# Side-chain changes in a minibinder against a bacterial DUF1653 protein

A tryptophan flanked by two valines marks the binding site on the target, a bacterial DUF1653 domain-containing protein. A 79-residue minibinder is modelled against this strand and the surface around it. All structures and binding effects described here are computed, not measured.

Target sequence: MSRAIPDDYEGRYRHYKGGLYRVIGYALHSETHEPMIIYVSEGSEVRVWVRPADMFFETVTIDGRDQPRFRRLGT

Starting binder sequence: SLSQKEQIKIAKEAIKEAEKNEEKFKDDKKNTRKLAKSKPKPNILLFLVILKKPGKFYLYGVDLITKEVLRVTAEIPPQ

In the starting design, which is the first lead, binder strand 1 makes backbone hydrogen bonds with target L28 and S30. Binder strand 3 does the same with target V48 and V50, on either side of that tryptophan, W49. Each trial is compared with the current lead, and its changes are carried forward only where stated.

## Trial 1: L35N, L46V and L59M

Together, L35N, L46V and L59M are predicted to weaken binding greatly. In the lead, binder L35 in helix 3 grazes target I24 and V48, L46 in strand 1 lies against target Y26 and A27, and L59 in strand 2 meets target I38. The variant cannot be placed reliably, so its contacts are unknown. Poorer hydrophobic packing is plausible, but no single change can be blamed.

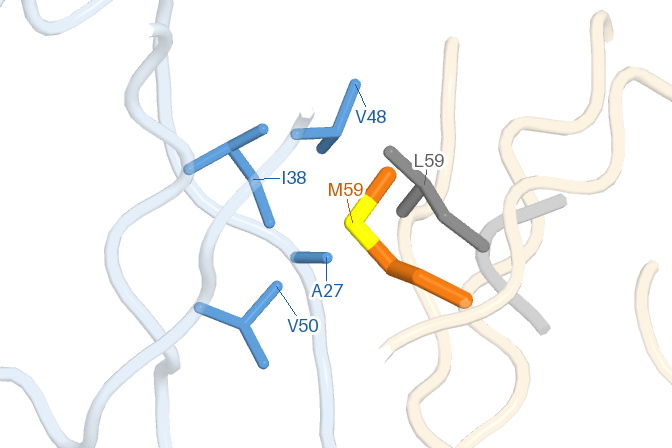
L59M, with the variant laid onto the earlier pose, shows the old side chain in gray, the new in orange, and target A27, I38, V48 and V50 in blue. Only one of the repeated predictions is pictured each time, with dashes for its possible hydrogen bonds; the discussion ignores those that don't recur across predictions.

## Trial 2: Q4S

Q4S, in helix 1, leaves predicted binding about the same. The glutamine rests on target L28, whereas the shorter serine has no lasting target contact. Binder L46 also picks up target G25. The glutamine's contact appears dispensable.

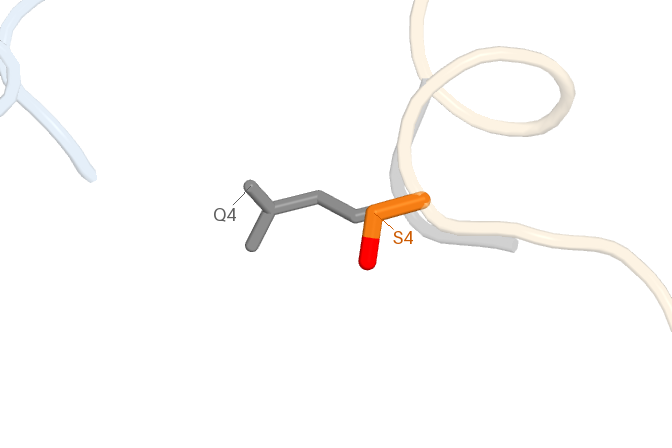
Q4S is shown with the old binder laid onto the new pose and no target residue near enough to draw.

## Trial 3: L48E

With L48E in strand 1, the modelled interface holds steady. Leucine contacts target A27, M36 and V50, and glutamate exchanges these for target H29, while binder P40 reaches target E10. The backbone hydrogen bonds to target L28 and S30 survive, which may explain why a charged replacement is tolerated.

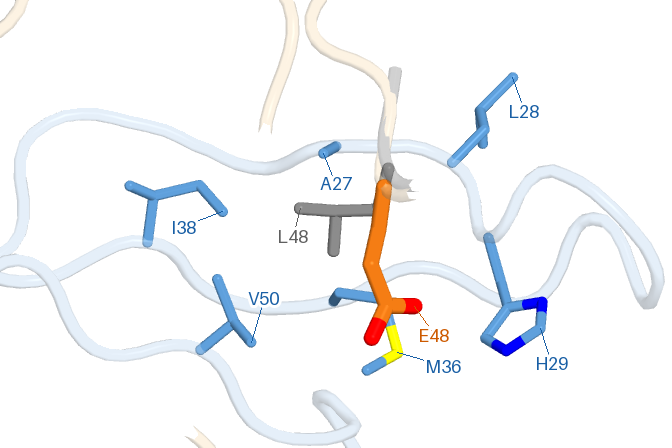
L48E is shown among target A27, L28, H29, M36, I38 and V50.

## Trial 4: I50P

I50P is predicted to strengthen binding greatly, and the variant becomes the current lead. Isoleucine at this strand 1 position contacts target H29. Proline keeps that contact and adds target E31, while binder P77 gains target R51. The compact ring may fit this edge of the site better, and may also steady the binder by restricting its backbone.

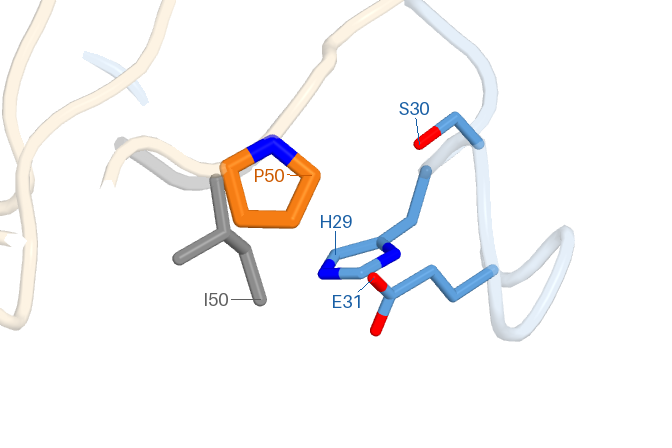
I50P appears beside target H29, S30 and E31.

## Trial 5: A74L

The modelled interface deteriorates with A74L in strand 3. Alanine sits against target V48, and leucine extends to target V50 as well. Binder F57 gains target M36, but binder E75 loses its backbone hydrogen bond to target V48. The extra bulk probably disturbs the strand pairing, at a cost that added packing does not repay.

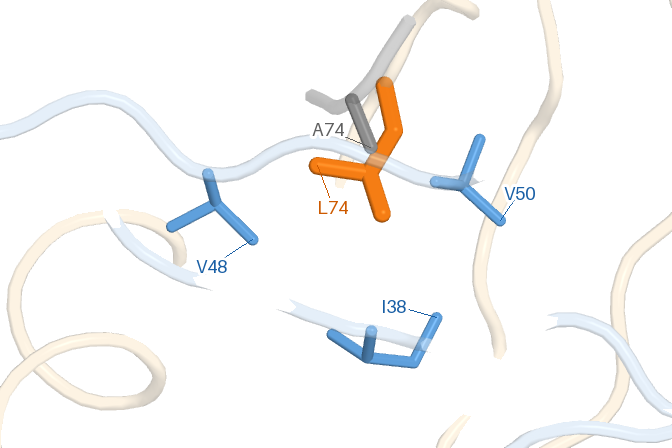
A74L is drawn with target I38, V48 and V50.

## Trial 6: E75D

E75D has little effect on predicted binding. Like glutamate, aspartate in strand 3 forms a salt bridge with target R47, lies against target W49 and pairs through its backbone with target V48 and V50. Elsewhere, binder A74 gains target V50 and binder L35 loses target I24. The shorter acid seems to serve equally well.

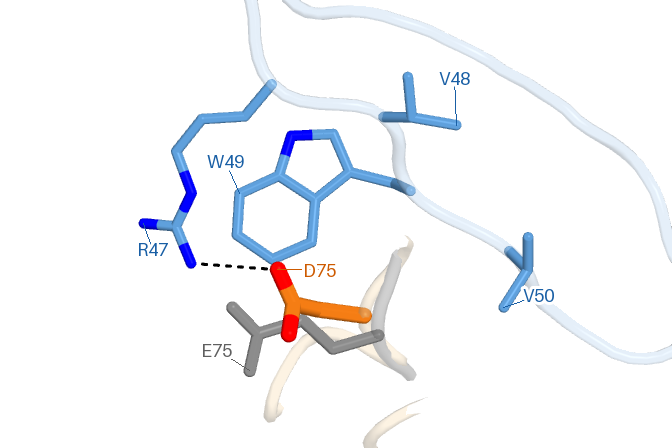
E75D is shown alongside target R47, V48, W49 and V50.

## Trial 7: I8Y

Predicted stability is essentially unchanged by I8Y in helix 1. Isoleucine contacts target H33, while tyrosine only brushes target L28. Binder Q4 loses target L28, and binder L46 shifts from target Y26 and A27 to target G25 and I38. The interface appears to absorb the larger ring without benefiting.

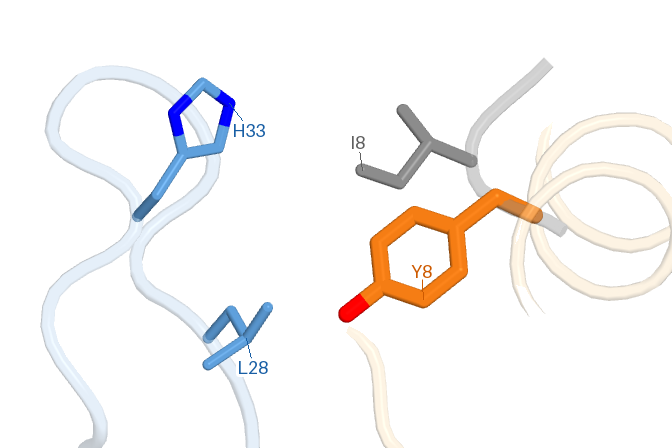
I8Y appears with target L28 and H33.

## Trial 8: K39R

K39R, in a binder loop, is predicted neither to strengthen nor to weaken binding. Lysine and arginine both form a salt bridge with target E10, consistent with their shared positive charge and long reach.

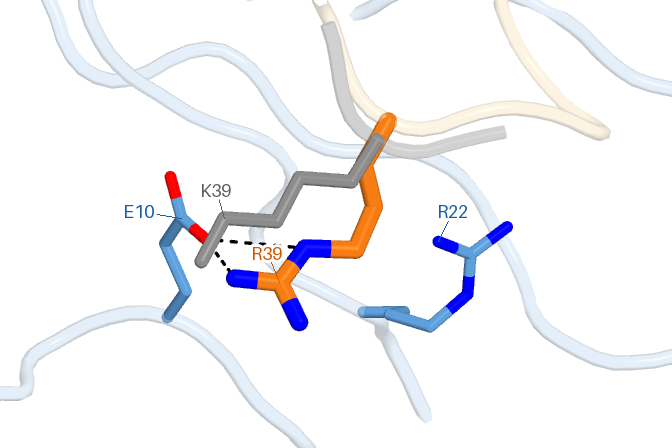
K39R is drawn near target E10 and R22.

## Trial 9: K39H

K39H also leaves the modelled interface about as favorable as before. The shorter, mostly uncharged histidine gives up the salt bridge with target E10 and finds no stable replacement. That ion pair therefore seems to contribute little.

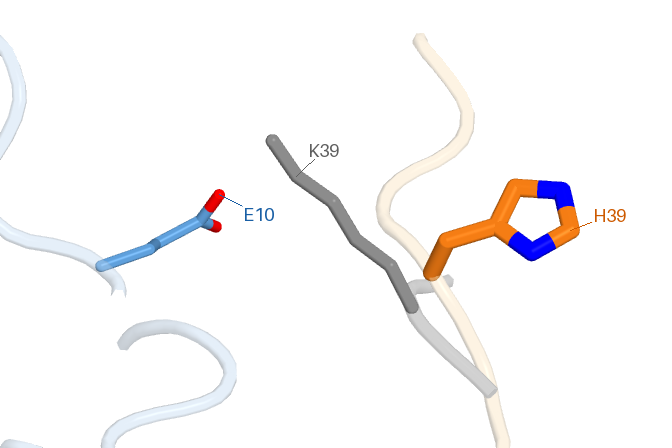
K39H is shown with target E10.

## Trial 10: P50L

P50L is predicted to destabilize the complex. Proline nestles against target H29 and E31, whereas leucine only skims these residues and target S30. Since isoleucine also falls short of proline, this position seems to favor the ring's shape or rigidity over a larger, branched hydrophobic side chain.

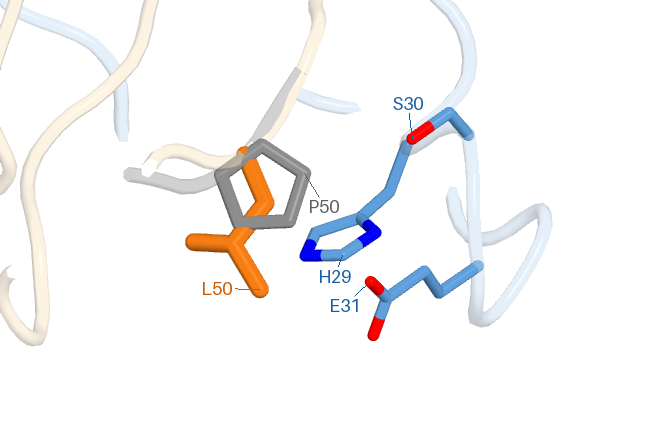
P50L appears beside target H29, S30 and E31.

## Trial 11: F47W

The modelled interface improves with F47W in strand 1, and the change is carried forward. Phenylalanine contacts only target S30 in the preceding lead, while tryptophan spans target L28, S30 and H33. Binder P40 gains target E10, and binder F57 loses target H29. The broader indole ring probably helps by covering more of this partly polar patch.

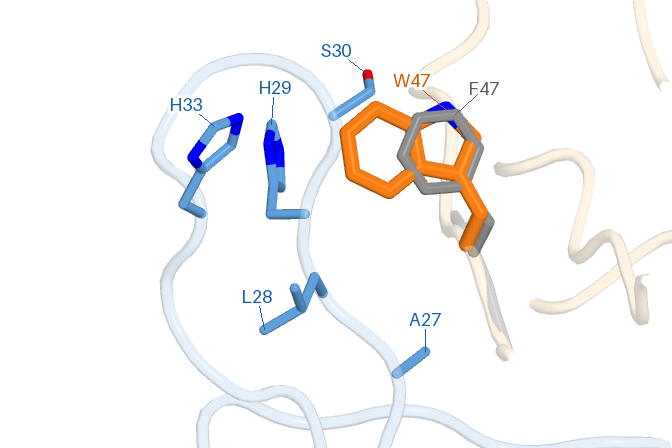
F47W is drawn with target A27, L28, H29, S30 and H33.

## Trial 12: I76L

I76L, in strand 3, makes no appreciable difference to predicted binding. Leucine retains isoleucine's contact with target V50 and adds target R51. The two side chains are isomers, so the exchange may cover little additional surface.

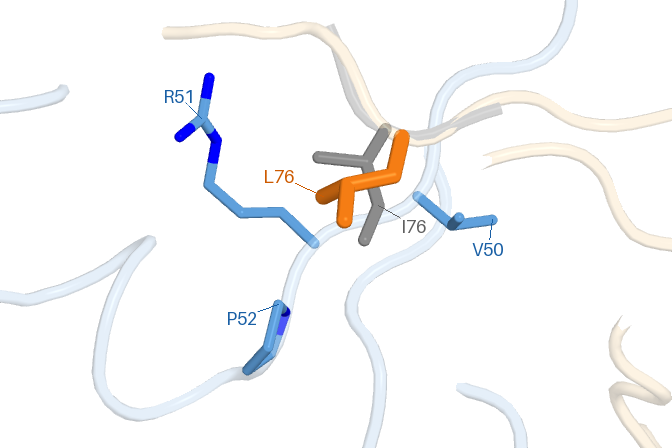
I76L is shown near target V50, R51 and P52.

## Trial 13: L48R

L48R is predicted to destabilize the complex severely. Leucine lies against target M36 and V50, with backbone hydrogen bonds to target L28 and S30. Arginine loses all of these and merely grazes target H29. Binder P40, L46 and W47 also lose target E10, Y26 and L28, respectively. Because glutamate is tolerated here in an earlier lead, lost hydrophobicity alone is an unlikely cause. Arginine's length or positive charge may instead prevent strand 1 from pairing.

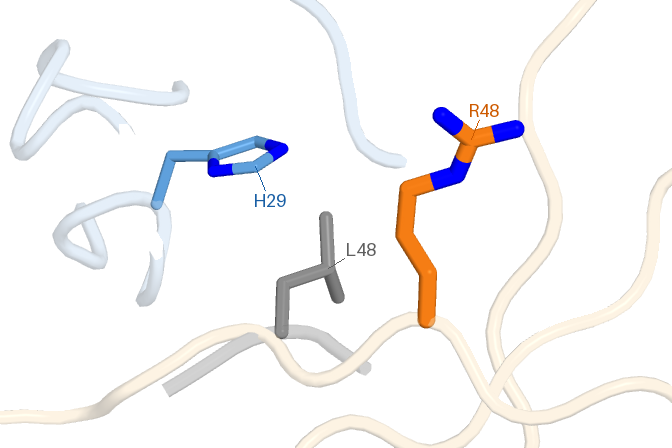
L48R is shown with target H29, the old binder laid onto the new pose.

## Trial 14: L46Y, V72L and I76W

The combination of L46Y, V72L and I76W is predicted to strengthen binding and becomes the current lead. In strand 1, binder Y46 trades target Y26 for I38, while keeping target A27 and the backbone bond to target L28. In strand 3, binder L72 settles onto target V48, which valine scarcely reaches, and the contacts of position 76 move from target V50 to target R51, P52 and M55.

Binder L35 and A74 also gain target V48 and V50, respectively, and binder Q79 adds a backbone hydrogen bond to target H15. Larger side chains plausibly fill out the interface, although their individual contributions cannot be separated.

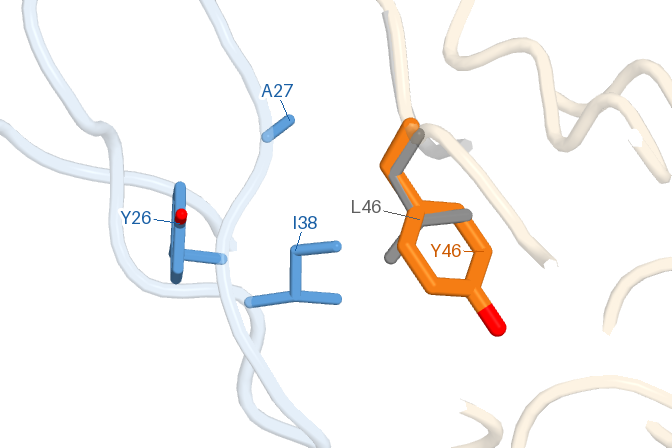
L46Y is drawn with target Y26, A27 and I38.

## Trial 15: I8T

Predicted binding stays level with I8T. Isoleucine contacts target L28 and H33 in this lead, and the smaller, polar threonine keeps only a glancing contact with target L28. As with tyrosine, the result suggests that this helix position is peripheral.

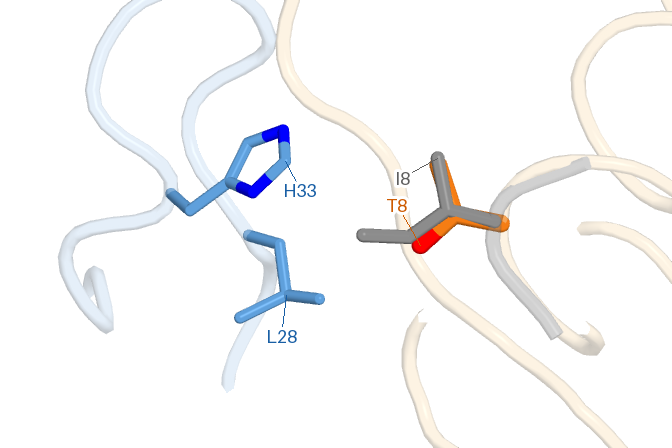
I8T appears near target L28 and H33.

## Trial 16: I8V, F57I and Q79W

With I8V, F57I and Q79W together, the modelled interface deteriorates. Binder V8 loses target H33 and hardly reaches target L28, while I57 in strand 2 retains target V50. At the binder's C terminus, tryptophan contacts target H15, Y21, Y39 and F70. It keeps glutamine's backbone hydrogen bond to target R51 but loses the hydrogen bonds to target H15, K17 and R69.

Binder W76 also shifts from target R51 and P52 to target M36 and V50, and binder A74 loses target V50. The lost bonds and rearrangement may outweigh the new aromatic packing, but no change is isolated as the cause.

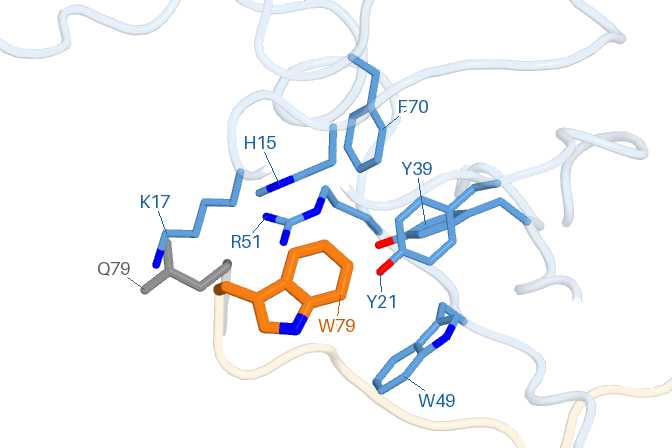
Q79W is shown among target H15, K17, Y21, Y39, W49, R51 and F70.

## Trial 17: E75M

E75M leaves the predicted stability of the complex much as it is. Methionine cannot form the salt bridge with target R47, but it preserves the contact with target W49 and the backbone bonds to target V48 and V50. Taken with E75D, this suggests that strand pairing matters more here than charge.

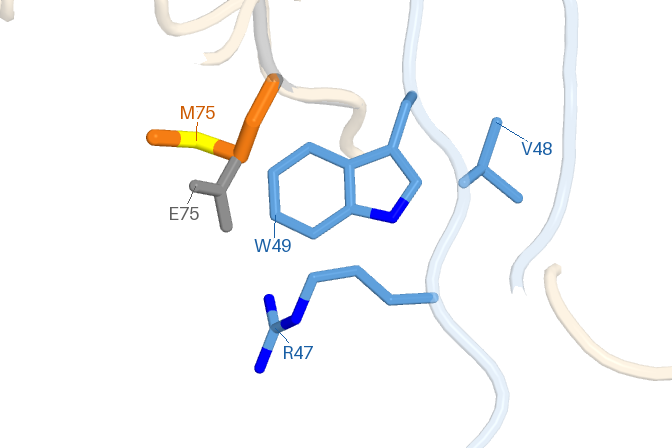
E75M is drawn beside target R47, V48 and W49.

## Trial 18: Q79E

Q79E is roughly neutral for predicted binding. Glutamate keeps the backbone hydrogen bonds to target H15, R51 and R69, adds packing against target H15, and turns the hydrogen bond with target K17 into a salt bridge. The cost of desolvating a charge may offset that attraction.

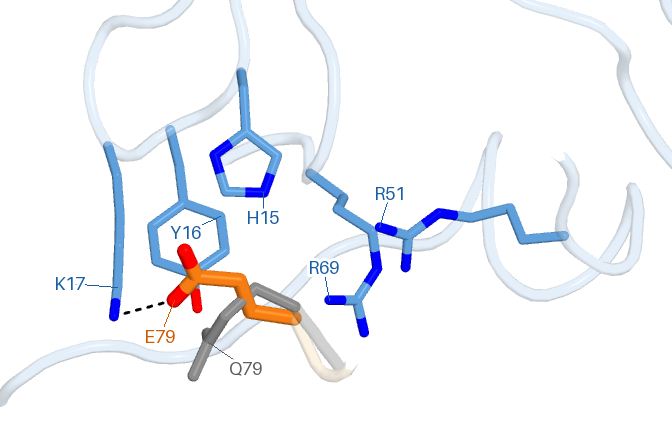
Q79E appears with target H15, Y16, K17, R51 and R69.

## Trial 19: P40A

The modelled interface neither improves nor deteriorates appreciably with P40A. Proline in this binder loop rests against target E10, while alanine makes only faint contact with target E10 and I24. Neither the ring nor its packing appears necessary here.

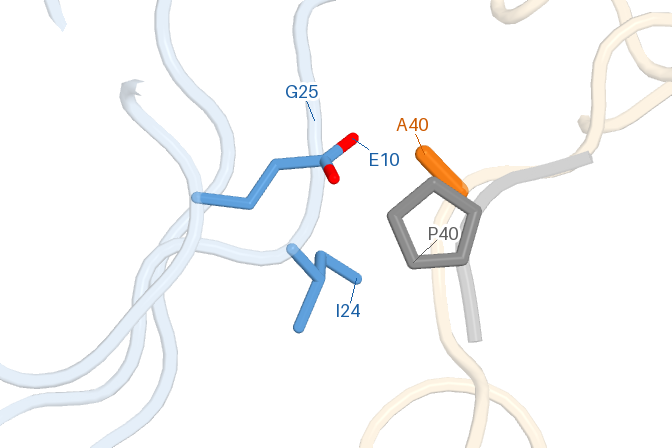
P40A is shown near target E10, I24 and G25.

## The final design

The best design overall is the trial 14 variant, which carries L46Y, F47W, I50P, V72L and I76W. It is predicted to bind far more strongly than the starting design, and its interface is modelled with confidence.

Final binder sequence: SLSQKEQIKIAKEAIKEAEKNEEKFKDDKKNTRKLAKSKPKPNILYWLVPLKKPGKFYLYGVDLITKEVLRLTAEWPPQ

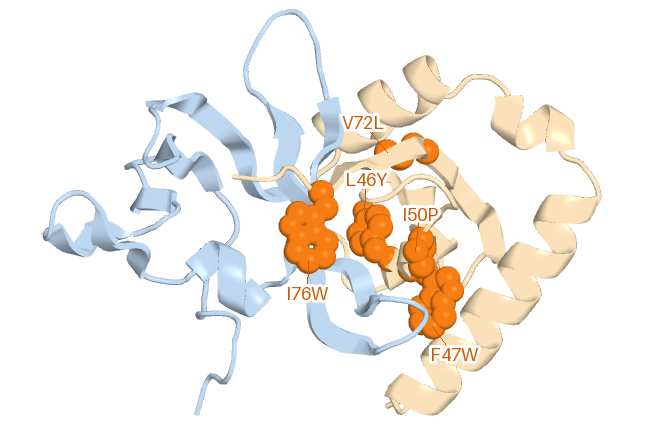
The whole final complex shows the target in pale blue, the binder in pale orange, and side chains that differ from the start as orange spheres.

## What this target wants from a binder

The predictions favor a binder that pairs with the target backbone on both sides of the site: positions 46 and 48 with target L28 and S30, and position 75 with target V48 and V50. The clearest side-chain preferences are proline at binder position 50, against target H29 and E31, and tryptophan at 47, across target L28, S30 and H33. Binder Y46, L72 and W76 are favored as a group, extending coverage to target I38, V48, P52 and M55.

The predictions disfavor changes that disturb the pairing, notably arginine at binder position 48 and leucine in place of the small alanine at 74. Leucine and isoleucine are poorer choices at 50. The L35N, L46V and L59M set and the I8V, F57I and Q79W set are disfavored as combinations.

Binder positions 4, 8, 39 and 40 tolerate the single changes tried, as does 75 with its backbone bonds intact. Salt bridges to target E10, K17 and R47 make little predicted difference, so close fit around well-paired strands appears to matter more than matching these charges.